Engineer: The target is a Fur family transcriptional regulator from Dyadobacter sp. 50-39, and the binder is a nanobody, numbered sequentially along its chain.

Target: MIQMIPTEISRTPVNAAQSVLVGKLRAYCHANNLRRHPKREMIVETLQSLAQGATADHLWELIYQRGPKISFAGLYYSLNWLIAAGFVEKQGQGKQMTVYRARL

Starting nanobody: QVQLQESGGGLVQAGGSLRLSCAASGTPISSYIMGWYRQAPGKQREWVAGIFRSGIPMYADFVKGRFTISRDNAKNTVFLQMNSLKPEDTAVYYCNRIGSLYDPNAWPWGKGTQVTVSS

How does it sit?

Analyst: Every structure and outcome here is computed rather than measured. The nanobody's Ile33 in CDR1, and Phe52, Arg53 and Met58 in CDR2, cover a helical patch made of the target's Asp57, Trp60, Glu61 and Tyr64. CDR3 runs from that patch across the target's Phe72, Ala73 and Tyr76 to its loop from Gly94 to Thr98. This starting design is our reference until a mutant outranks it.

Engineer: What does Arg53→Lys do?

Analyst: It is predicted to leave binding about the same. Lysine keeps arginine's salt bridge with the target's Glu61, as suits another long, positive side chain, and the binder's Ile33 gains contact with the target's Trp60.

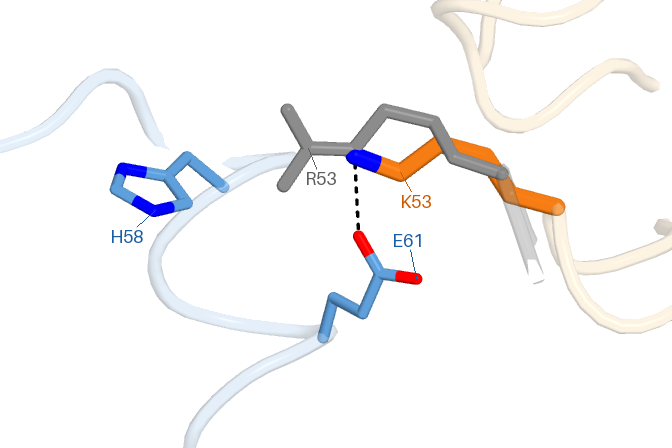
Arg53→Lys near the target's His58 and Glu61, with the old side chain gray, the new one orange and target residues blue. Only one of the repeated predictions is pictured each time, with dashes for its possible hydrogen bonds; the text follows the consensus of the predictions, so the two can differ.

Engineer: And Ala106→Asn, in CDR3?

Analyst: Predicted binding hardly moves. Alanine grazes the target's Met97, while asparagine has no steady partner. The pose shifts: CDR1 picks up the target's Met97 and a backbone hydrogen bond to its Asp57, but losses, including the binder's Arg53 salt bridge, seem to offset that.

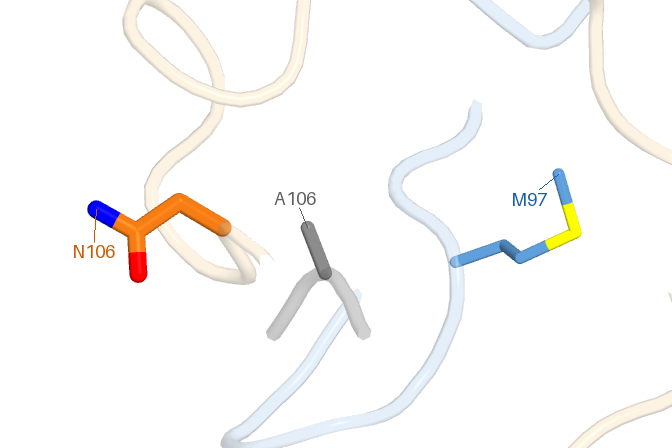
Ala106→Asn beside the target's Met97.

Engineer: What about Arg97→Ala, also in CDR3?

Analyst: No real difference in binding is predicted. Arginine forms a salt bridge with the target's Asp57 and rests against its Met97; alanine only brushes them. The binder's Ile33 backbone now bonds to Asp57 and its Tyr32 meets Met97, which may compensate.

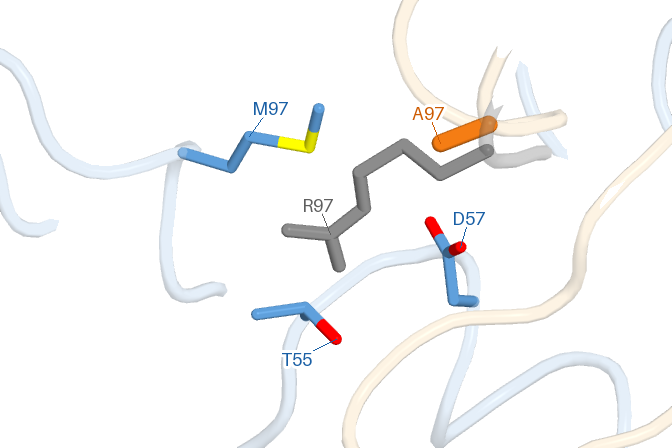
Arg97→Ala with the target's Thr55, Asp57 and Met97.

Engineer: How does Phe52→Tyr fare?

Analyst: It is predicted to impair binding severely. Phenylalanine lies against the target's Glu61 and Tyr64, and with tyrosine no reliable pose emerges. Perhaps the site has no room or partner for the added hydroxyl.

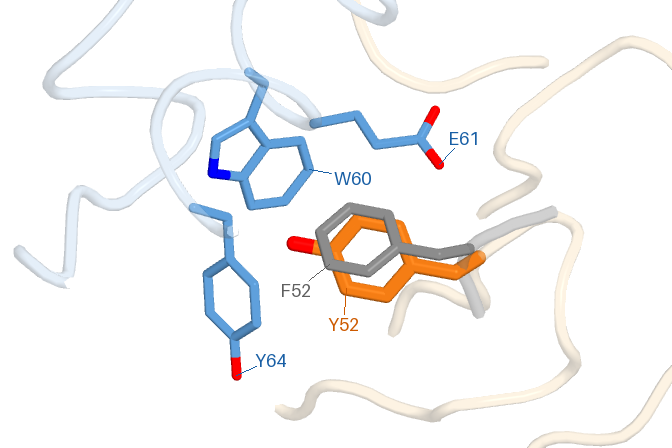
Phe52→Tyr with the target's Trp60, Glu61 and Tyr64.

Engineer: Suppose Arg53→Tyr comes with Gly99→Arg in CDR3.

Analyst: Together they are predicted to impair binding greatly, leaving the placement uncertain. Tyrosine cannot make the salt bridge to the target's Glu61, and arginine adds bulk where glycine skims the target's Phe72 and Met97. This mutant cannot separate the two effects.

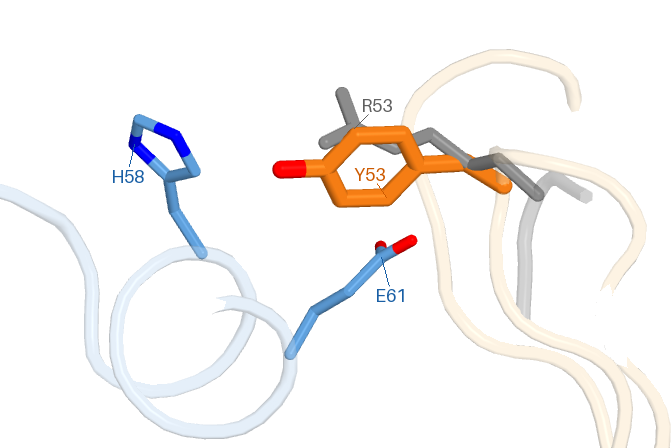
Arg53→Tyr near the target's His58 and Glu61.

Engineer: And Arg53→His alone?

Analyst: That is predicted to impair binding sharply, with no dependable pose. Histidine is shorter than arginine or lysine and mostly uncharged, so it probably cannot replace their pairing with the target's Glu61.

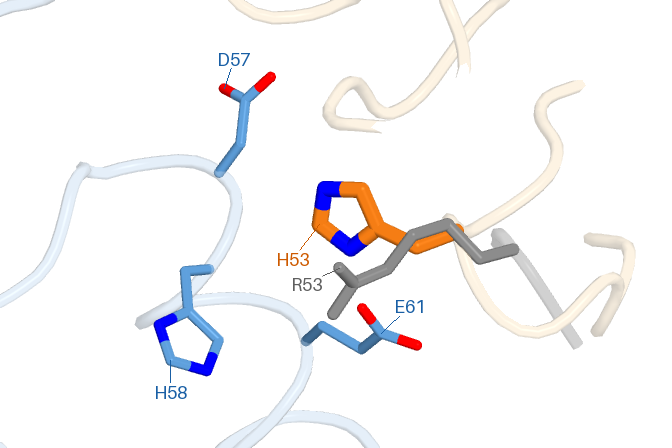
Arg53→His with the target's Asp57, His58 and Glu61.

Engineer: What happens with Met58→Ile plus Tyr102→Arg?

Analyst: The pair is predicted to have little effect on binding. Isoleucine, like methionine, sits against the target's Trp60 and Tyr64. In CDR3, arginine keeps tyrosine's contacts with the target's Ala73 and Tyr76, but loses Phe72 and the backbone hydrogen bond to Tyr76. Both may be tolerated, or their effects may cancel.

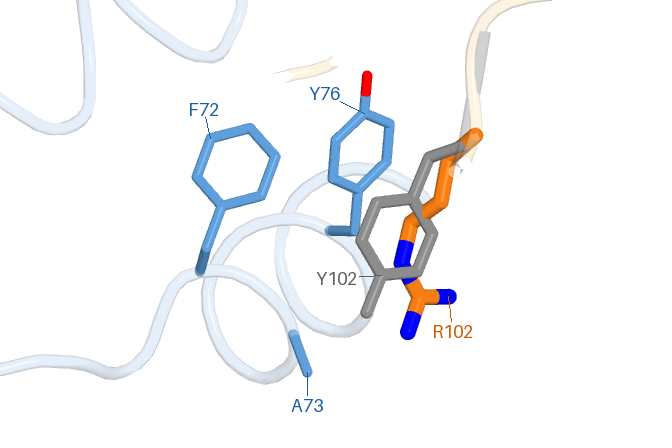
Tyr102→Arg with the target's Phe72, Ala73 and Tyr76.

Engineer: What does Gly99→Arg do by itself?

Analyst: It is predicted to impair binding heavily, and no trustworthy pose remains. Glycine scarcely meets the target's Phe72 and Met97, so its value may lie in its small size or backbone freedom. This change alone could account for the earlier result with Arg53→Tyr.

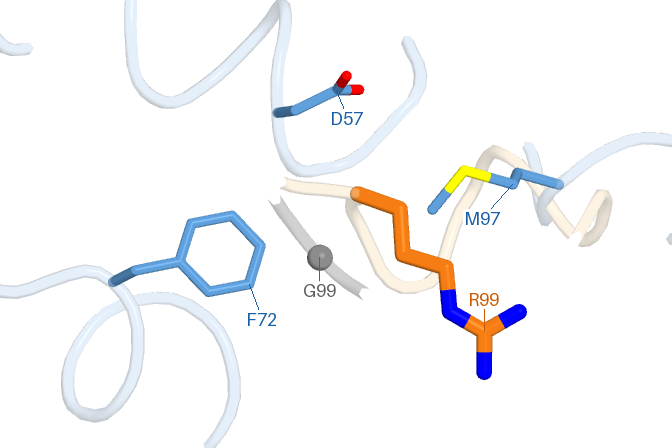
Gly99→Arg laid onto the reference pose, with the target's Asp57, Phe72 and Met97.

Engineer: How about Ser54→Asn with Met58→Leu, both in CDR2?

Analyst: This mutant is predicted to improve binding, and it becomes the reference. Serine grazes the target's Glu61, and asparagine also brushes Gln65. Leucine keeps methionine's hydrophobic contact with the target's Trp60 and Tyr64. Such similar contacts don't explain the gain, and neither change can be credited alone.

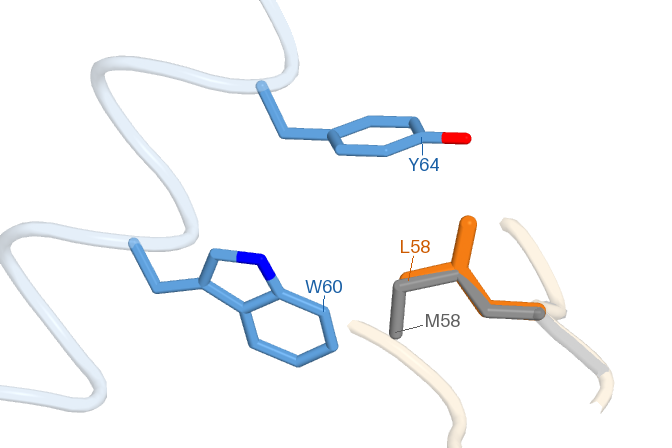
Met58→Leu against the target's Trp60 and Tyr64.

Engineer: From there, Arg53→Gln?

Analyst: The change is predicted to impair binding drastically, with no settled pose. In this reference, arginine packs against and hydrogen-bonds to the target's His58, and holds Glu61 by a salt bridge and a backbone hydrogen bond. Glutamine is polar but neutral, which again suggests that charge matters.

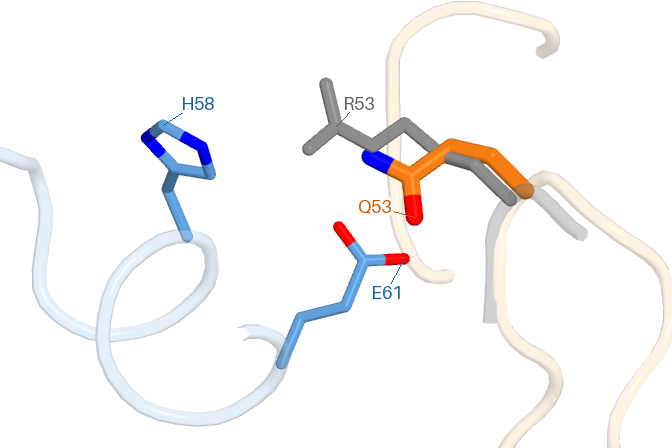
Arg53→Gln laid onto the reference pose, with the target's His58 and Glu61.

Engineer: And Arg53→Ser?

Analyst: Serine is predicted to impair binding, though less than glutamine. It makes a hydrogen bond to the target's Glu61, but the salt bridge and the His58 contacts disappear. That bond may be a partial substitute for the charge pair.

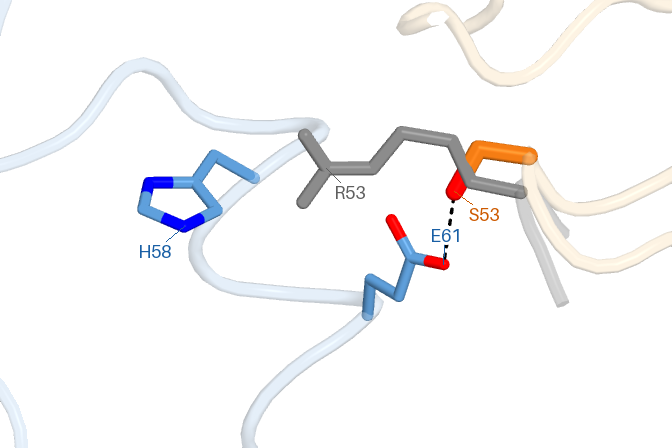
Arg53→Ser near the target's His58 and Glu61.

Engineer: What about Leu58→Thr?

Analyst: It is predicted to improve binding, and is carried into the reference. Threonine rests on the target's Trp60 and Tyr64 as leucine does, while the binder's Asn105 gains a hydrogen bond to the backbone of the target's Gly94. A compact side chain may let the nanobody seat better, though the local contacts don't show why.

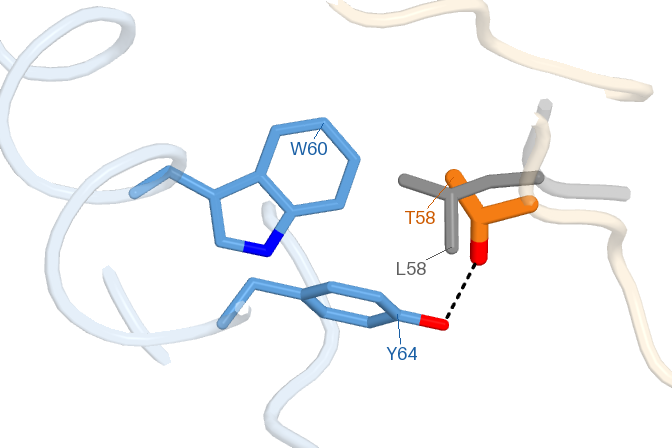
Leu58→Thr against the target's Trp60 and Tyr64.

Engineer: What comes of Phe52→Asn?

Analyst: Asparagine is predicted to impair binding badly, and the complex has no clear pose. Phenylalanine here spans the target's Trp60, Glu61 and Tyr64. Taken with the tyrosine mutant, this suggests the site prefers a ring with no polar group.

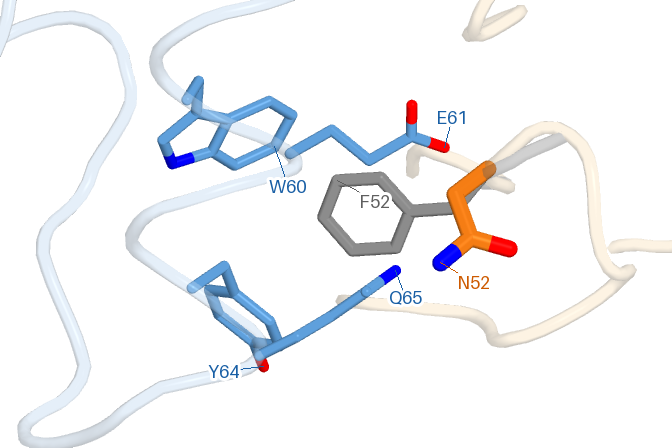
Phe52→Asn laid onto the reference pose, with the target's Trp60, Glu61, Tyr64 and Gln65.

Engineer: And Ile98→Leu together with Gly99→Phe?

Analyst: They are predicted to impair binding severely, leaving no credible placement. The binder's Ile98 nestles against the target's Asp57, Trp60 and Phe72, with its Gly99 just reaching Phe72. Crowding at 99 would fit the arginine result, but leucine could contribute too.

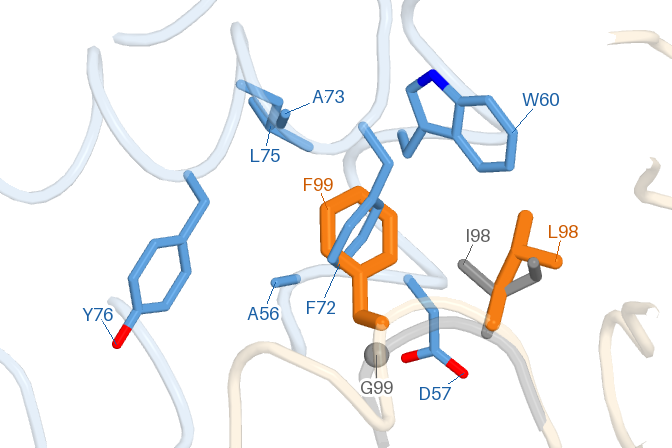
Ile98→Leu and Gly99→Phe laid onto the reference pose, with target residues including Asp57, Trp60, Phe72 and Tyr76.

Engineer: How does Asp103→Leu in CDR3 compare?

Analyst: Binding is predicted to stay roughly level. Aspartate touches the target's Met97 and hydrogen-bonds to its Thr98, including the backbone; leucine leans on the target's Tyr76 instead. The binder's Asn105 also loses its bonds to the target's loop backbone. New hydrophobic contact may balance the polar losses.

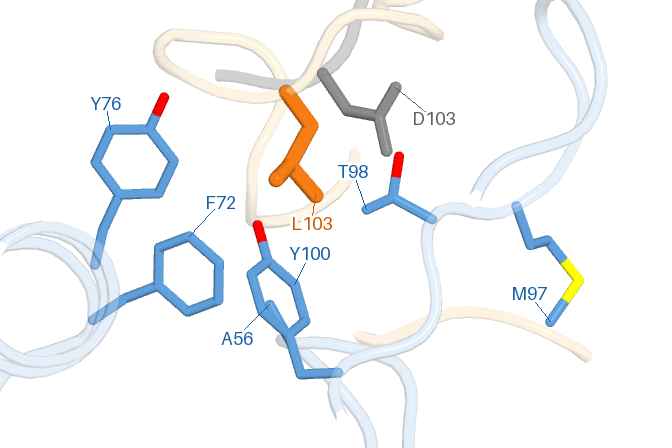
Asp103→Leu with target residues including Tyr76, Met97 and Thr98.

Engineer: What about Thr58→Gly with Asp103→Pro?

Analyst: That combination is predicted to impair binding greatly. Glycine gives up the target's Trp60 and only skims Tyr64. Proline loses the target's Met97 and Thr98 and hardly reaches Tyr76, so unlike leucine it offers little in return. Both sites lose contact, and either could be responsible.

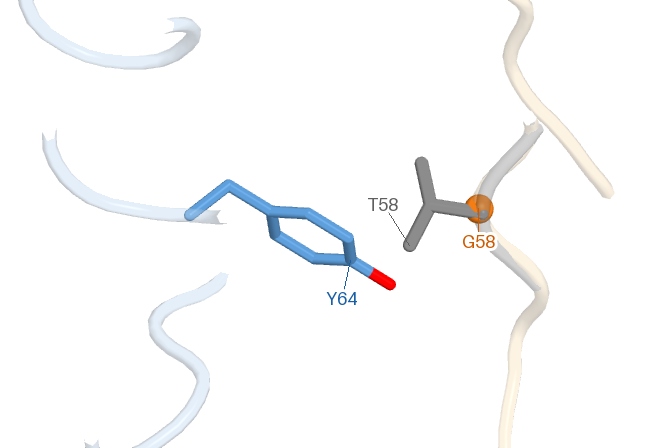
Thr58→Gly near the target's Tyr64, with the old binder laid onto the new pose.

Engineer: And Ile33→Val, in CDR1?

Analyst: It is predicted to improve binding substantially, making this mutant the reference. Valine keeps isoleucine's contacts with the target's Asp57, Trp60 and Glu61, and adds a backbone hydrogen bond to Asp57. The binder's Ser31 backbone and Arg53 gain hydrogen bonds to the target's His58, and its framework Trp47 meets Trp60. Removing one carbon plausibly lets the surfaces settle closer.

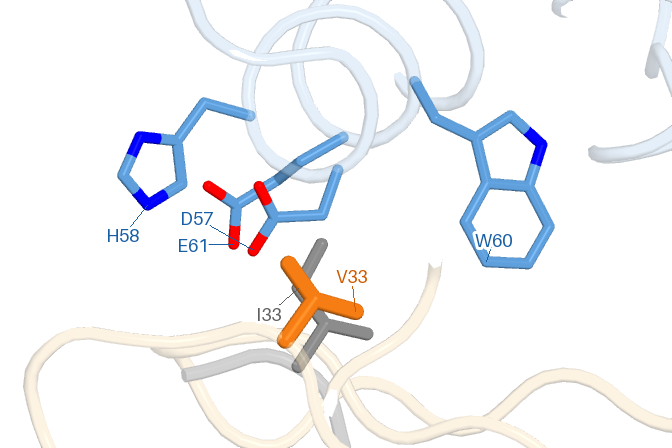
Ile33→Val with the target's Asp57, His58, Trp60 and Glu61.

Engineer: What does Ile98→Leu do on its own?

Analyst: It is predicted to impair binding sharply. Leucine still meets the target's Asp57, Trp60 and Phe72, but the binder's Val33 loses Trp60 and its bond to Asp57, and its Arg53 loses the hydrogen bond to His58. Moving the side chain's branch point seems to disturb the neighbors' fit.

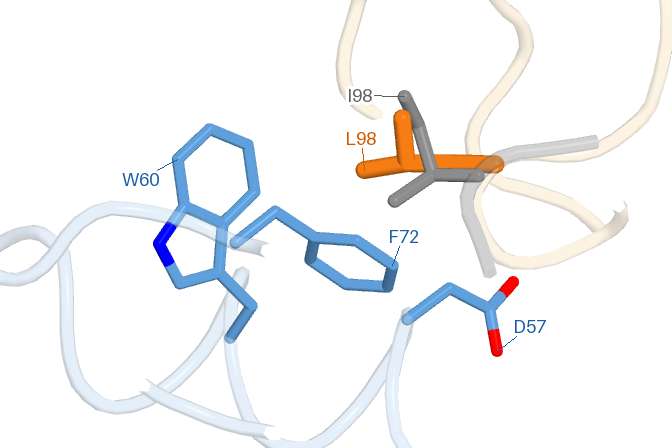
Ile98→Leu with the target's Asp57, Trp60 and Phe72.

Engineer: And Val33→Pro with Thr58→Phe?

Analyst: The pair is predicted to impair binding heavily, with no reliable pose. Proline lacks a backbone NH, which could remove valine's bond to the target's Asp57. Phenylalanine may crowd the target's Trp60 and Tyr64, and cannot make the hydrogen bond threonine now has with Tyr64. Their shares are unknown.

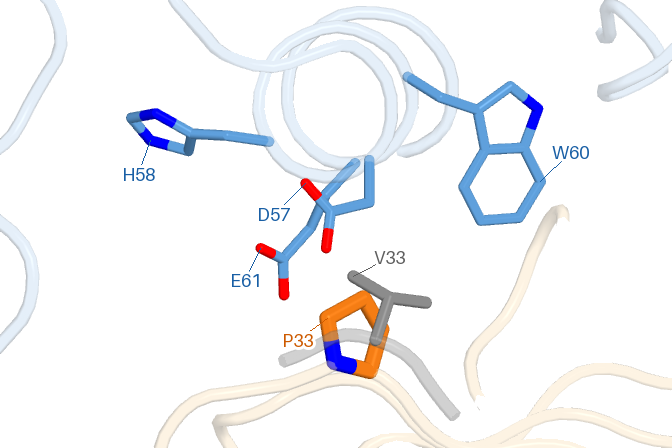
Val33→Pro with the target's Asp57, His58, Trp60 and Glu61.

Engineer: Which design comes out best overall?

Analyst: The one carrying Ile33→Val, Ser54→Asn and Met58→Thr. It is predicted to improve binding greatly over the start, with a confidently modelled interface.

Final nanobody: QVQLQESGGGLVQAGGSLRLSCAASGTPISSYVMGWYRQAPGKQREWVAGIFRNGIPTYADFVKGRFTISRDNAKNTVFLQMNSLKPEDTAVYYCNRIGSLYDPNAWPWGKGTQVTVSS

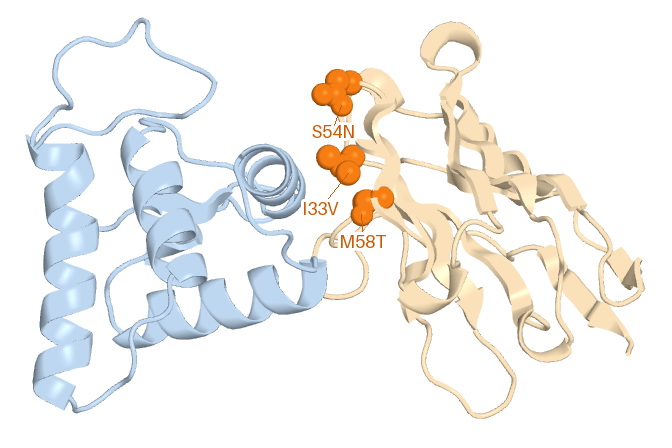
The final complex, with the target pale blue, the binder pale orange and side chains that differ from the start as orange spheres.

Engineer: So what does this target want from a binder?

Analyst: The predictions favor a close fit around the target's Asp57, His58, Trp60, Glu61 and Tyr64. On the binder, that means a small branched valine at 33 with its backbone free to hydrogen-bond, phenylalanine at 52, isoleucine at 98 and glycine at 99. Position 53 calls for a long, positive side chain facing Glu61, either arginine or lysine. At 58, compact threonine does best against the target's two aromatic rings.

The binder's 97, 103 and 106 look more tolerant, as may 102, although the substitutions there bring no predicted gain. The predictions argue against neutral residues at 53, tyrosine or asparagine at 52, leucine at 98 and bulk at 99. Proline at 33 or 103, and glycine or phenylalanine at 58, are also suspect, though each appears only alongside another change.